Interviewer: What is the target, and where does the binder sit?

Designer: It is a single-stranded DNA-binding protein from a Chloroflexota bacterium. The binder, a nanobody, covers a site where strands meet helices. Structures and binding outcomes alike come from computation, not measurement.

Interviewer: The target sequence is: MKRHNRVILDGLIQSVRTEVRRVGGEAVPAVHFQIATDAVEKGGVHPAVAYGRLAAEIVIFGEAAAEHNVPVEVTLDGWLRTVWREEAPASTVVAERVVFHLPSEVRAAAVARLSALLNGEGGSHATG

The starting nanobody is: EVQLVESGGGLVQAGGSLRLSCVASGITSRSYSMAWYRQPPGNERDWVATIFLDKTAYADSVKGRFTVSRDNAKNTLYLQMNSLEPEDTATYYCWDNDNKIWGQGTLVTVSS

Here is the predicted structure of the unmutated complex.
């Protein structure tokens, strides 16, 4: 039986935290965050996680946005995963794709941040 | 197309040190996340250390003794292993988490 498990959320990314988790015998970086689609008192703040290149993008764009004091507005596509807490299930969004709605100067800063981290002290890579 | 080649393994006395290298070759071999794993003789492959962007993480068994680092200009991942013990004997593998590529492994033998 095929069952659908997909969410699409428009909101703000906040509270970004990185950890390394074991998944199926592999240890992979996980980036945990919240996506705020409405006020907290309306239940509009949702825990989320991302992996791989998307996780790196969330960190990089988040840091650039923070440096420019700009909120991280996104459209997120993902699915719900059950997390057991205190013997009650809760849902976490697993992000699969994120579109960042950021000003061009913030986007440029994120690209520069990525280059500095991957090439060390901000040097250009020899393959370029 | 992308290949990972480890080097630096060998025989070392307990308490000694080794530095492993993993050189990535291939066009677009840039990776946000790389790791070291090890496979002791007759056992499953175990995670050792990960580097993700500018952050590092370690298995409890190696914390304080091993240091992972990378030089992205050289496309090289390093593992500095200090205070080695016989239990560290294993084949050490480099892992590129973004491209899902394993290296061929380098053997480290720590004698009593």
């Amino acid at each position: 039986m095929k069952r659908h498990n997909r969410v699409i959320l428009d909101g703000l990314i906040q509270s970004v935290r990185t950890e390394v988790r074991r998944v199926g015998g592999e240890a992979v970086p996980a980036v945990h965050f919240q996506i705020a689609t409405d006020a907290v008192e309306k239940g509009g703040v949702h825990p989320a996680v991302a992996y791989g290149r998307l996780a790196a993008e969330i960190v990089i764009f988040g840091e650039a946005a923070a440096e420019h004091n700009v909120p991280v507005e996104v459209t997120l596509d993902g699915w719900l995963r059950t997390v057991w807490r205190e013997e009650a299930p809760a849902s976490t969004v697993v992000a699969e794709r994120v579109v960042f709605h950021l000003p061009s100067e913030v986007r440029a800063a994120a690209v520069a941040r990525l280059s500095a981290l991957l090439n060390g002290e901000g040097g250009s890579h020899a393959t370029g | 197309e992308v290949q990972l080649v480890e080097s630096g393994g060998g025989l070392v006395q307990a308490g000694g040190s080794l530095r492993l290298s993993c050189v990535a070759s291939g066009i677009t071999s840039r990776s946000y996340s790389m790791a070291w794993y090890r496979q002791p003789p007759g056992n499953e492959r175990d995670w050792v250390a990960t580097i993700f962007l500018d952050k590092t993480a370690y298995a409890d068994s190696v914390k304080g003794r091993f240091t992972v680092s990378r030089d992205n200009a050289k496309n090289t991942l390093y593992l500095q292993m200090n205070s080695l013990e016989p239990e560290d004997t294993a084949t050490y593998y480099c892992w590129d988490n973004d491209n899902k590529i394993w290296g061929q492994g380098t053997l480290v033998t720590v004698s009593s």

Numbering is sequential along each chain, with no antibody scheme. In the binder's CDR2, D54 forms a salt bridge with target R113 and touches L117, while K55 rests on target T18. How would D54→V/K55→N change engagement?

Designer: It greatly weakens predicted engagement. N55 still meets T18, but V54 has no stable partner. Losing the salt bridge may contribute.

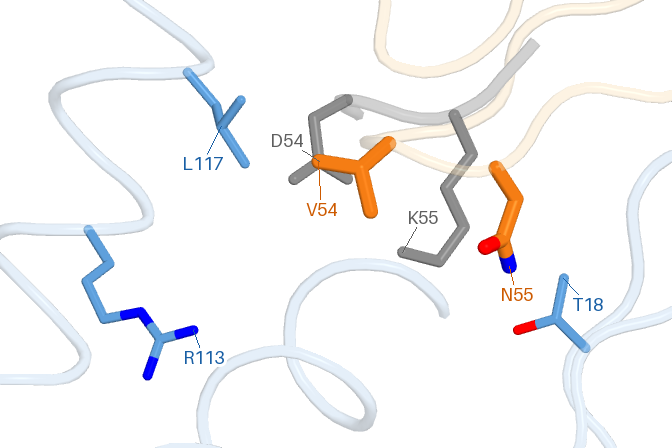
D54→V/K55→N near target T18, R113 and L117, with old side chains gray, new ones orange and target residues blue. Only one of the repeated predictions is pictured each time, with dashes for its possible hydrogen bonds; the description keeps to bonds found in a majority of the models.

Interviewer: Binder Y32 lies against target R53, A56, L114 and L118, and T50 against target V20. Does Y32→F/T50→F improve binding?

Designer: No, predicted binding is far worse. F32 keeps those neighbors and F50 adds target A27 and P29, but binder N72 and D98 lose packing. The bulk at 50 or the missing tyrosine hydroxyl could be responsible.

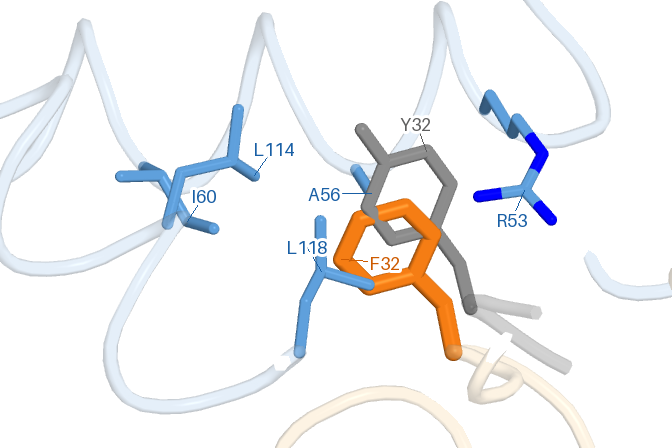
Y32→F among target R53, A56, I60, L114 and L118.

Interviewer: Binder F52 nestles among target T18, P29, V31, A55 and A56, and N99 hydrogen-bonds to target R53. Does the F52→L/N99→Q variant hold on more tightly?

Designer: Seemingly not; its modelled grip loosens. L52 only grazes the pocket, and Q99 makes no lasting contact. Leucine probably fills the space less well than the ring, though the lost hydrogen bond may also matter.

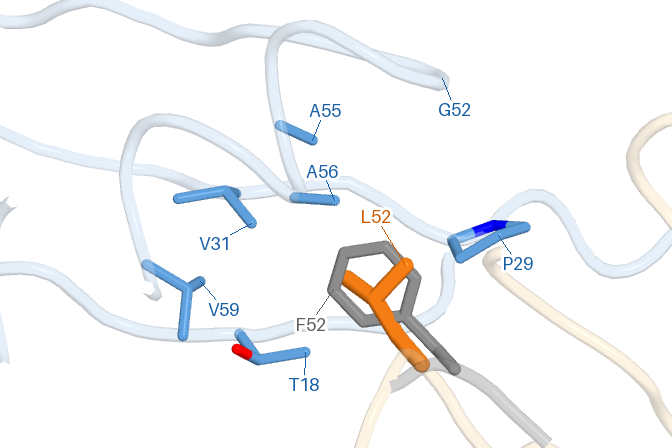
F52→L with target residues including T18, P29, V31 and A56.

Interviewer: Binder S33 brushes target P29, and D98 leans on target R53. Does S33→G/D98→N leave binding unchanged?

Designer: No, predicted binding falls sharply, and no reliable pose emerges. Glycine may loosen CDR1, and asparagine removes a negative charge beside arginine, but there are no contacts to check either idea against.

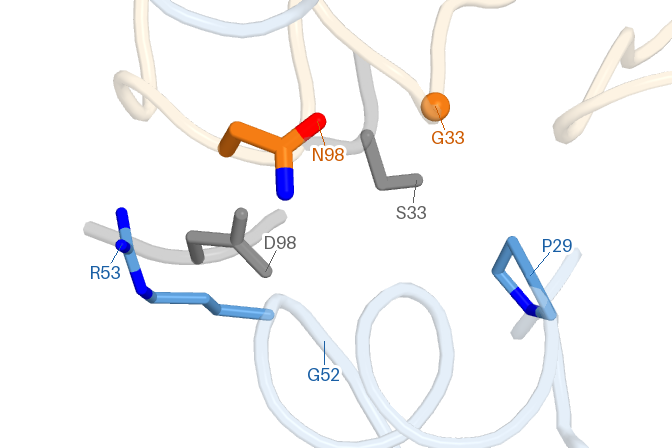
S33→G/D98→N near target P29, G52 and R53.

Interviewer: Binder R30 rests on target L118, while K100 in CDR3 hardly reaches target E26. How would R30→S/K100→R change engagement?

Designer: It strengthens predicted engagement, and this variant becomes the parent, the design that further mutations build on. S30 keeps L118 and gains a backbone hydrogen bond with target R53, although binder D98 and N99 lose their hold there. Binder R100, D46 and K55 form salt bridges with target E26, R22 and E63, respectively. Better charge pairing plausibly helps, but neither mutation is isolated.

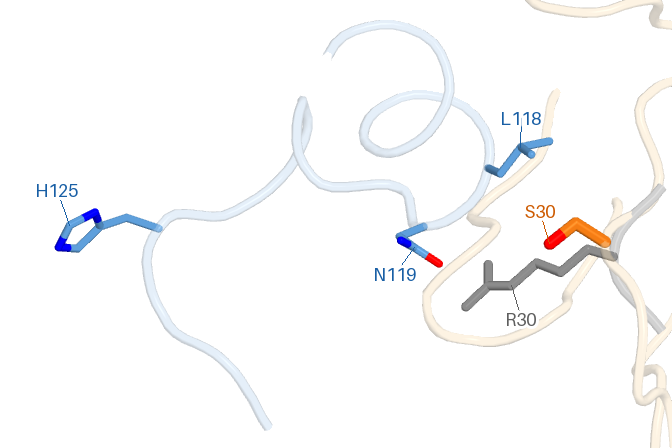
R30→S beside target L118, N119 and H125.

Interviewer: Binder S29 has no regular partner, and F52 fills the pocket around target P29 and V31. Does S29→R/F52→M make it bind better?

Designer: No, it is predicted to bind worse than the new parent. R29 sits near target R53, where like charges may repel. M52 only skims the pocket, suggesting that a flexible chain replaces the ring poorly.

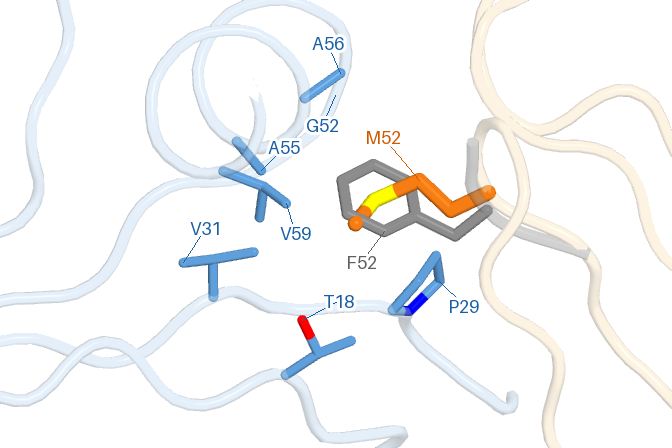
F52→M with target residues including T18, P29, V31 and A55.

Interviewer: Binder S30 and Y32 both contact target R53 and L118, with Y32 also on A56 and L114. Does the S30→W/Y32→F variant hold on more tightly?

Designer: Seemingly not; its computed grip loosens. The pose shifts, and W30 touches L118 but lacks the hydrogen bond, while F32 adds target L117. A small polar residue may suit position 30 better, though the tyrosine hydroxyl is gone too.

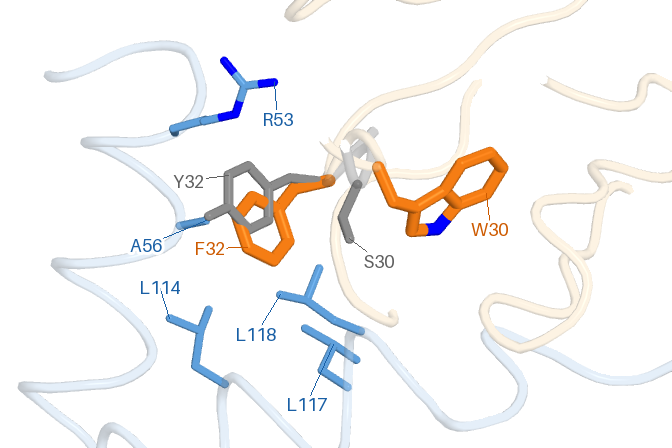
S30→W/Y32→F near target R53, A56, L114, L117 and L118.

Interviewer: In CDR3, N97 only grazes target E26, A27 and P29, and D98 does the same at target G52 and R53. Does N97→Q/D98→E leave binding unchanged?

Designer: No, predicted binding goes up, making this the parent. Q97 hydrogen-bonds to E26, and E98 forms a salt bridge with R53. Each side chain grows by one carbon, which probably brings the same chemistry within reach. Meanwhile, binder Y32 trades target L114 and L118 for G52.

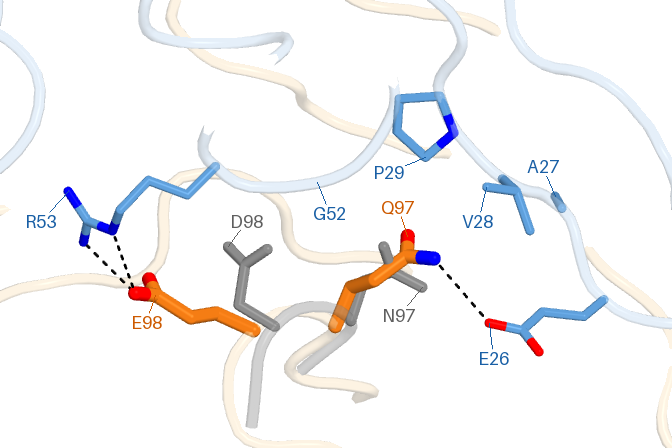
N97→Q/D98→E with target residues including E26, P29 and R53.

Interviewer: Binder L53 lies on the target helix at A56, V59 and I60, while K55 meets target T18 and pairs with E63. How would L53→V/K55→R change engagement?

Designer: It weakens modelled engagement. Both positions keep their partners, and V53 adds target L117, so local contacts don't explain it. Binder S30 and N72 lose hydrogen bonds to the target backbone at L118 and L117, which may be the cost.

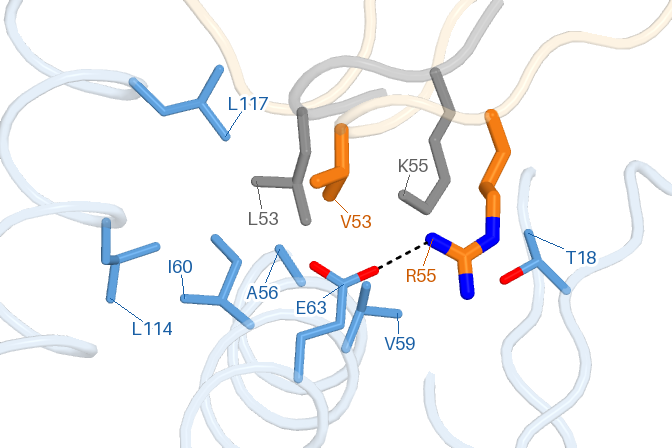
L53→V/K55→R with target residues including T18, V59, I60 and E63.

Interviewer: Binder T50 touches target V20, next to the pocket holding binder F52. Does T50→S/F52→L improve binding?

Designer: No, predicted binding is much worse, with no dependable pose. Both mutations trim nonpolar surface, probably leaving the center of the interface underfilled.

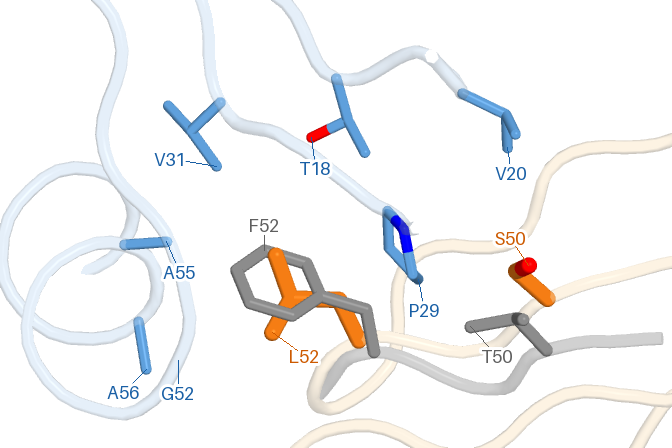
T50→S/F52→L with target residues including V20, P29 and V31.

Interviewer: In CDR1, S31 lightly touches target L118, and S33 target P29. Does the S31→L/S33→E variant hold on more tightly?

Designer: Seemingly not; its predicted grip loosens greatly, and its placement becomes uncertain. Glutamate might bury a charge against proline, or leucine might crowd the nearby helix.

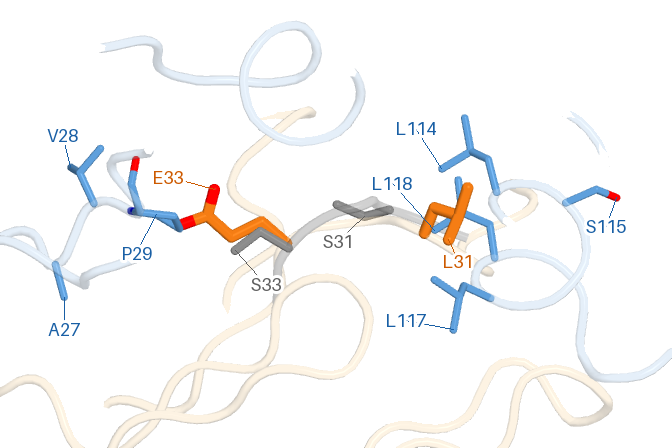
S31→L/S33→E laid onto the parent's pose, near target P29 and L118.

Interviewer: Binder S29 now brushes target N119, and E98 pairs with target R53. Does S29→L/E98→D leave binding unchanged?

Designer: No, computed binding goes down. L29 finds no consistent partner, and D98 scarcely reaches target G52 and R53. The lost salt bridge fits the idea that this position needs glutamate's length.

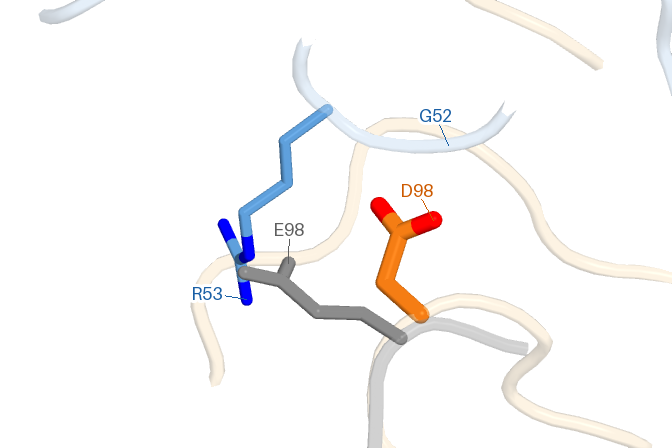
E98→D beside target G52 and R53.

Interviewer: Binder Y32 covers target G52, R53 and A56, and F52 occupies its pocket by target V31. How would Y32→F/F52→D change engagement?

Designer: It weakens predicted engagement severely, leaving no trustworthy pose. Aspartate is probably costly to bury in this largely nonpolar pocket, though its effect can't be separated from that of F32.

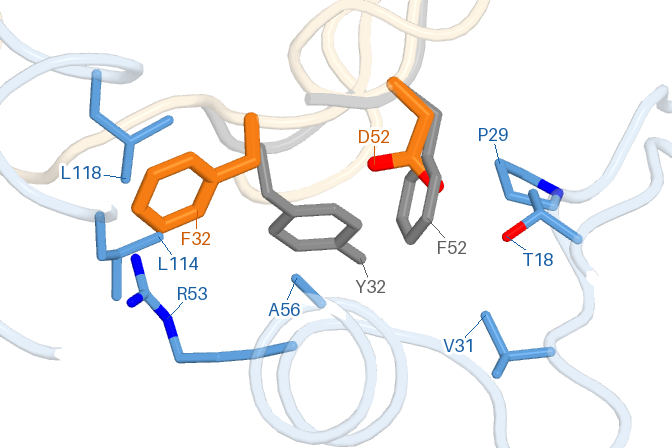
Y32→F/F52→D laid onto the parent's pose, near target P29, V31, R53 and A56.

Interviewer: Binder Y32 and L53 share target A56, with L53 extending to V59 and I60. Does Y32→Q/L53→W make it bind better?

Designer: No, it is expected to bind far worse, and the pose is unresolved. Glutamine removes an aromatic face, while tryptophan may be too large to lie against this helix.

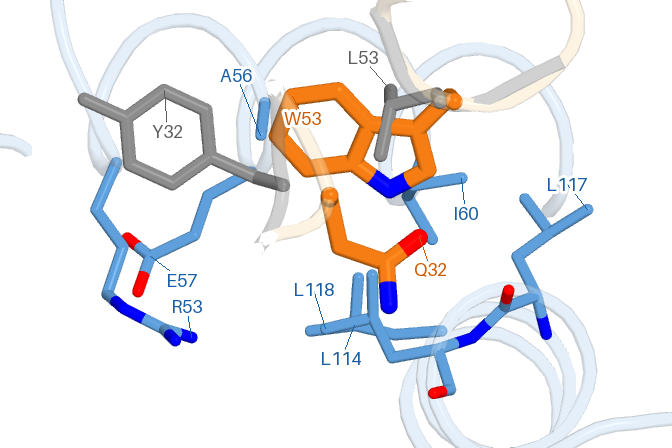
Y32→Q/L53→W laid onto the parent's pose, near target R53, A56, I60 and L117.

Interviewer: Binder A57 touches only target V20, and R100 pairs with target E26. Does the A57→F/R100→K variant hold on more tightly?

Designer: Seemingly yes, by prediction, and it becomes the parent. F57 spreads along the target strand over T18, E19 and V20, while K100 keeps the salt bridge. Binder K55 leaves target T18, and Q97 gains target P29. The ring's wider coverage is a plausible reason, though the two mutations come together.

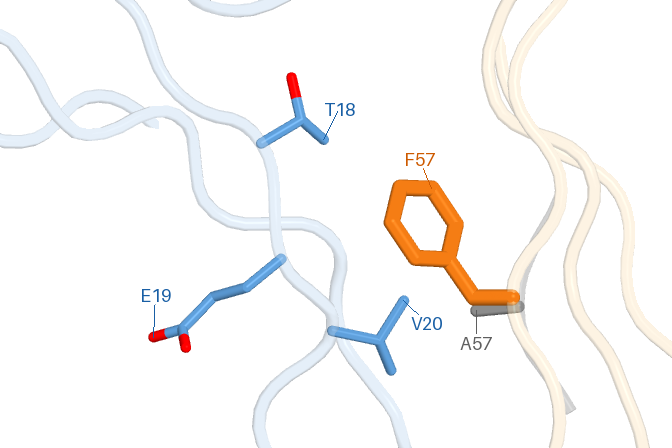
A57→F beside target T18, E19 and V20.

Interviewer: Binder S33 just reaches target P29, part of the pocket around binder F52. Does S33→W/F52→Q leave binding unchanged?

Designer: No, predicted binding drops steeply, without a credible pose. Tryptophan may crowd the rim, while glutamine puts a polar group where the ring fitted.

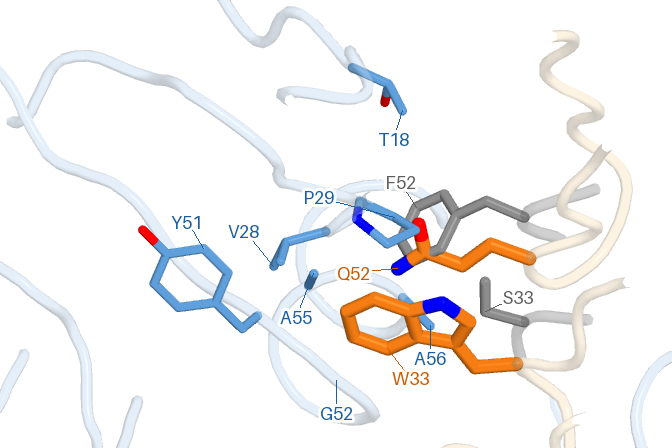
S33→W/F52→Q with target residues including T18, P29, A55 and A56.

Interviewer: Which design is best overall?

Designer: The one carrying R30→S/A57→F/N97→Q/D98→E, with position 100 back at lysine. Its predicted binding is far better than the starting design's, and its interface is modelled with confidence.

Its sequence is: EVQLVESGGGLVQAGGSLRLSCVASGITSSSYSMAWYRQPPGNERDWVATIFLDKTFYADSVKGRFTVSRDNAKNTLYLQMNSLEPEDTATYYCWDQENKIWGQGTLVTVSS

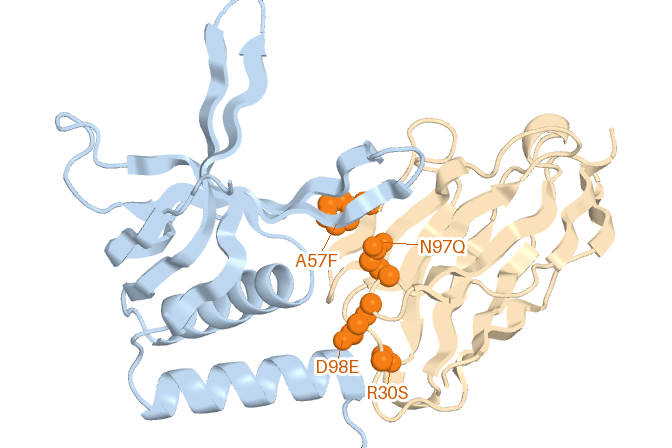
The final complex, with the target pale blue, the binder pale orange and side chains that differ from the start as orange spheres.

Interviewer: What does this target want from a binder?

Designer: The predictions favor a nonpolar center: binder F52 in the pocket between strands and helix, Y32 and L53 against the helix, and W47, T50 and F57 around target V20. At the edges they favor complementary charges with enough reach, pairing binder D46, K55, E98 and K100 with target R22, E63, R53 and E26, respectively. Binder Q97 hydrogen-bonds to target E26, and the small S30 to the backbone of target L118.

They disfavor variants that replace F52, Y32, L53 or S33, put bulk at 30, or shorten E98. Because the mutations come in pairs, each single preference is an inference, but the pattern favors keeping the aromatic center intact and extending contacts around it.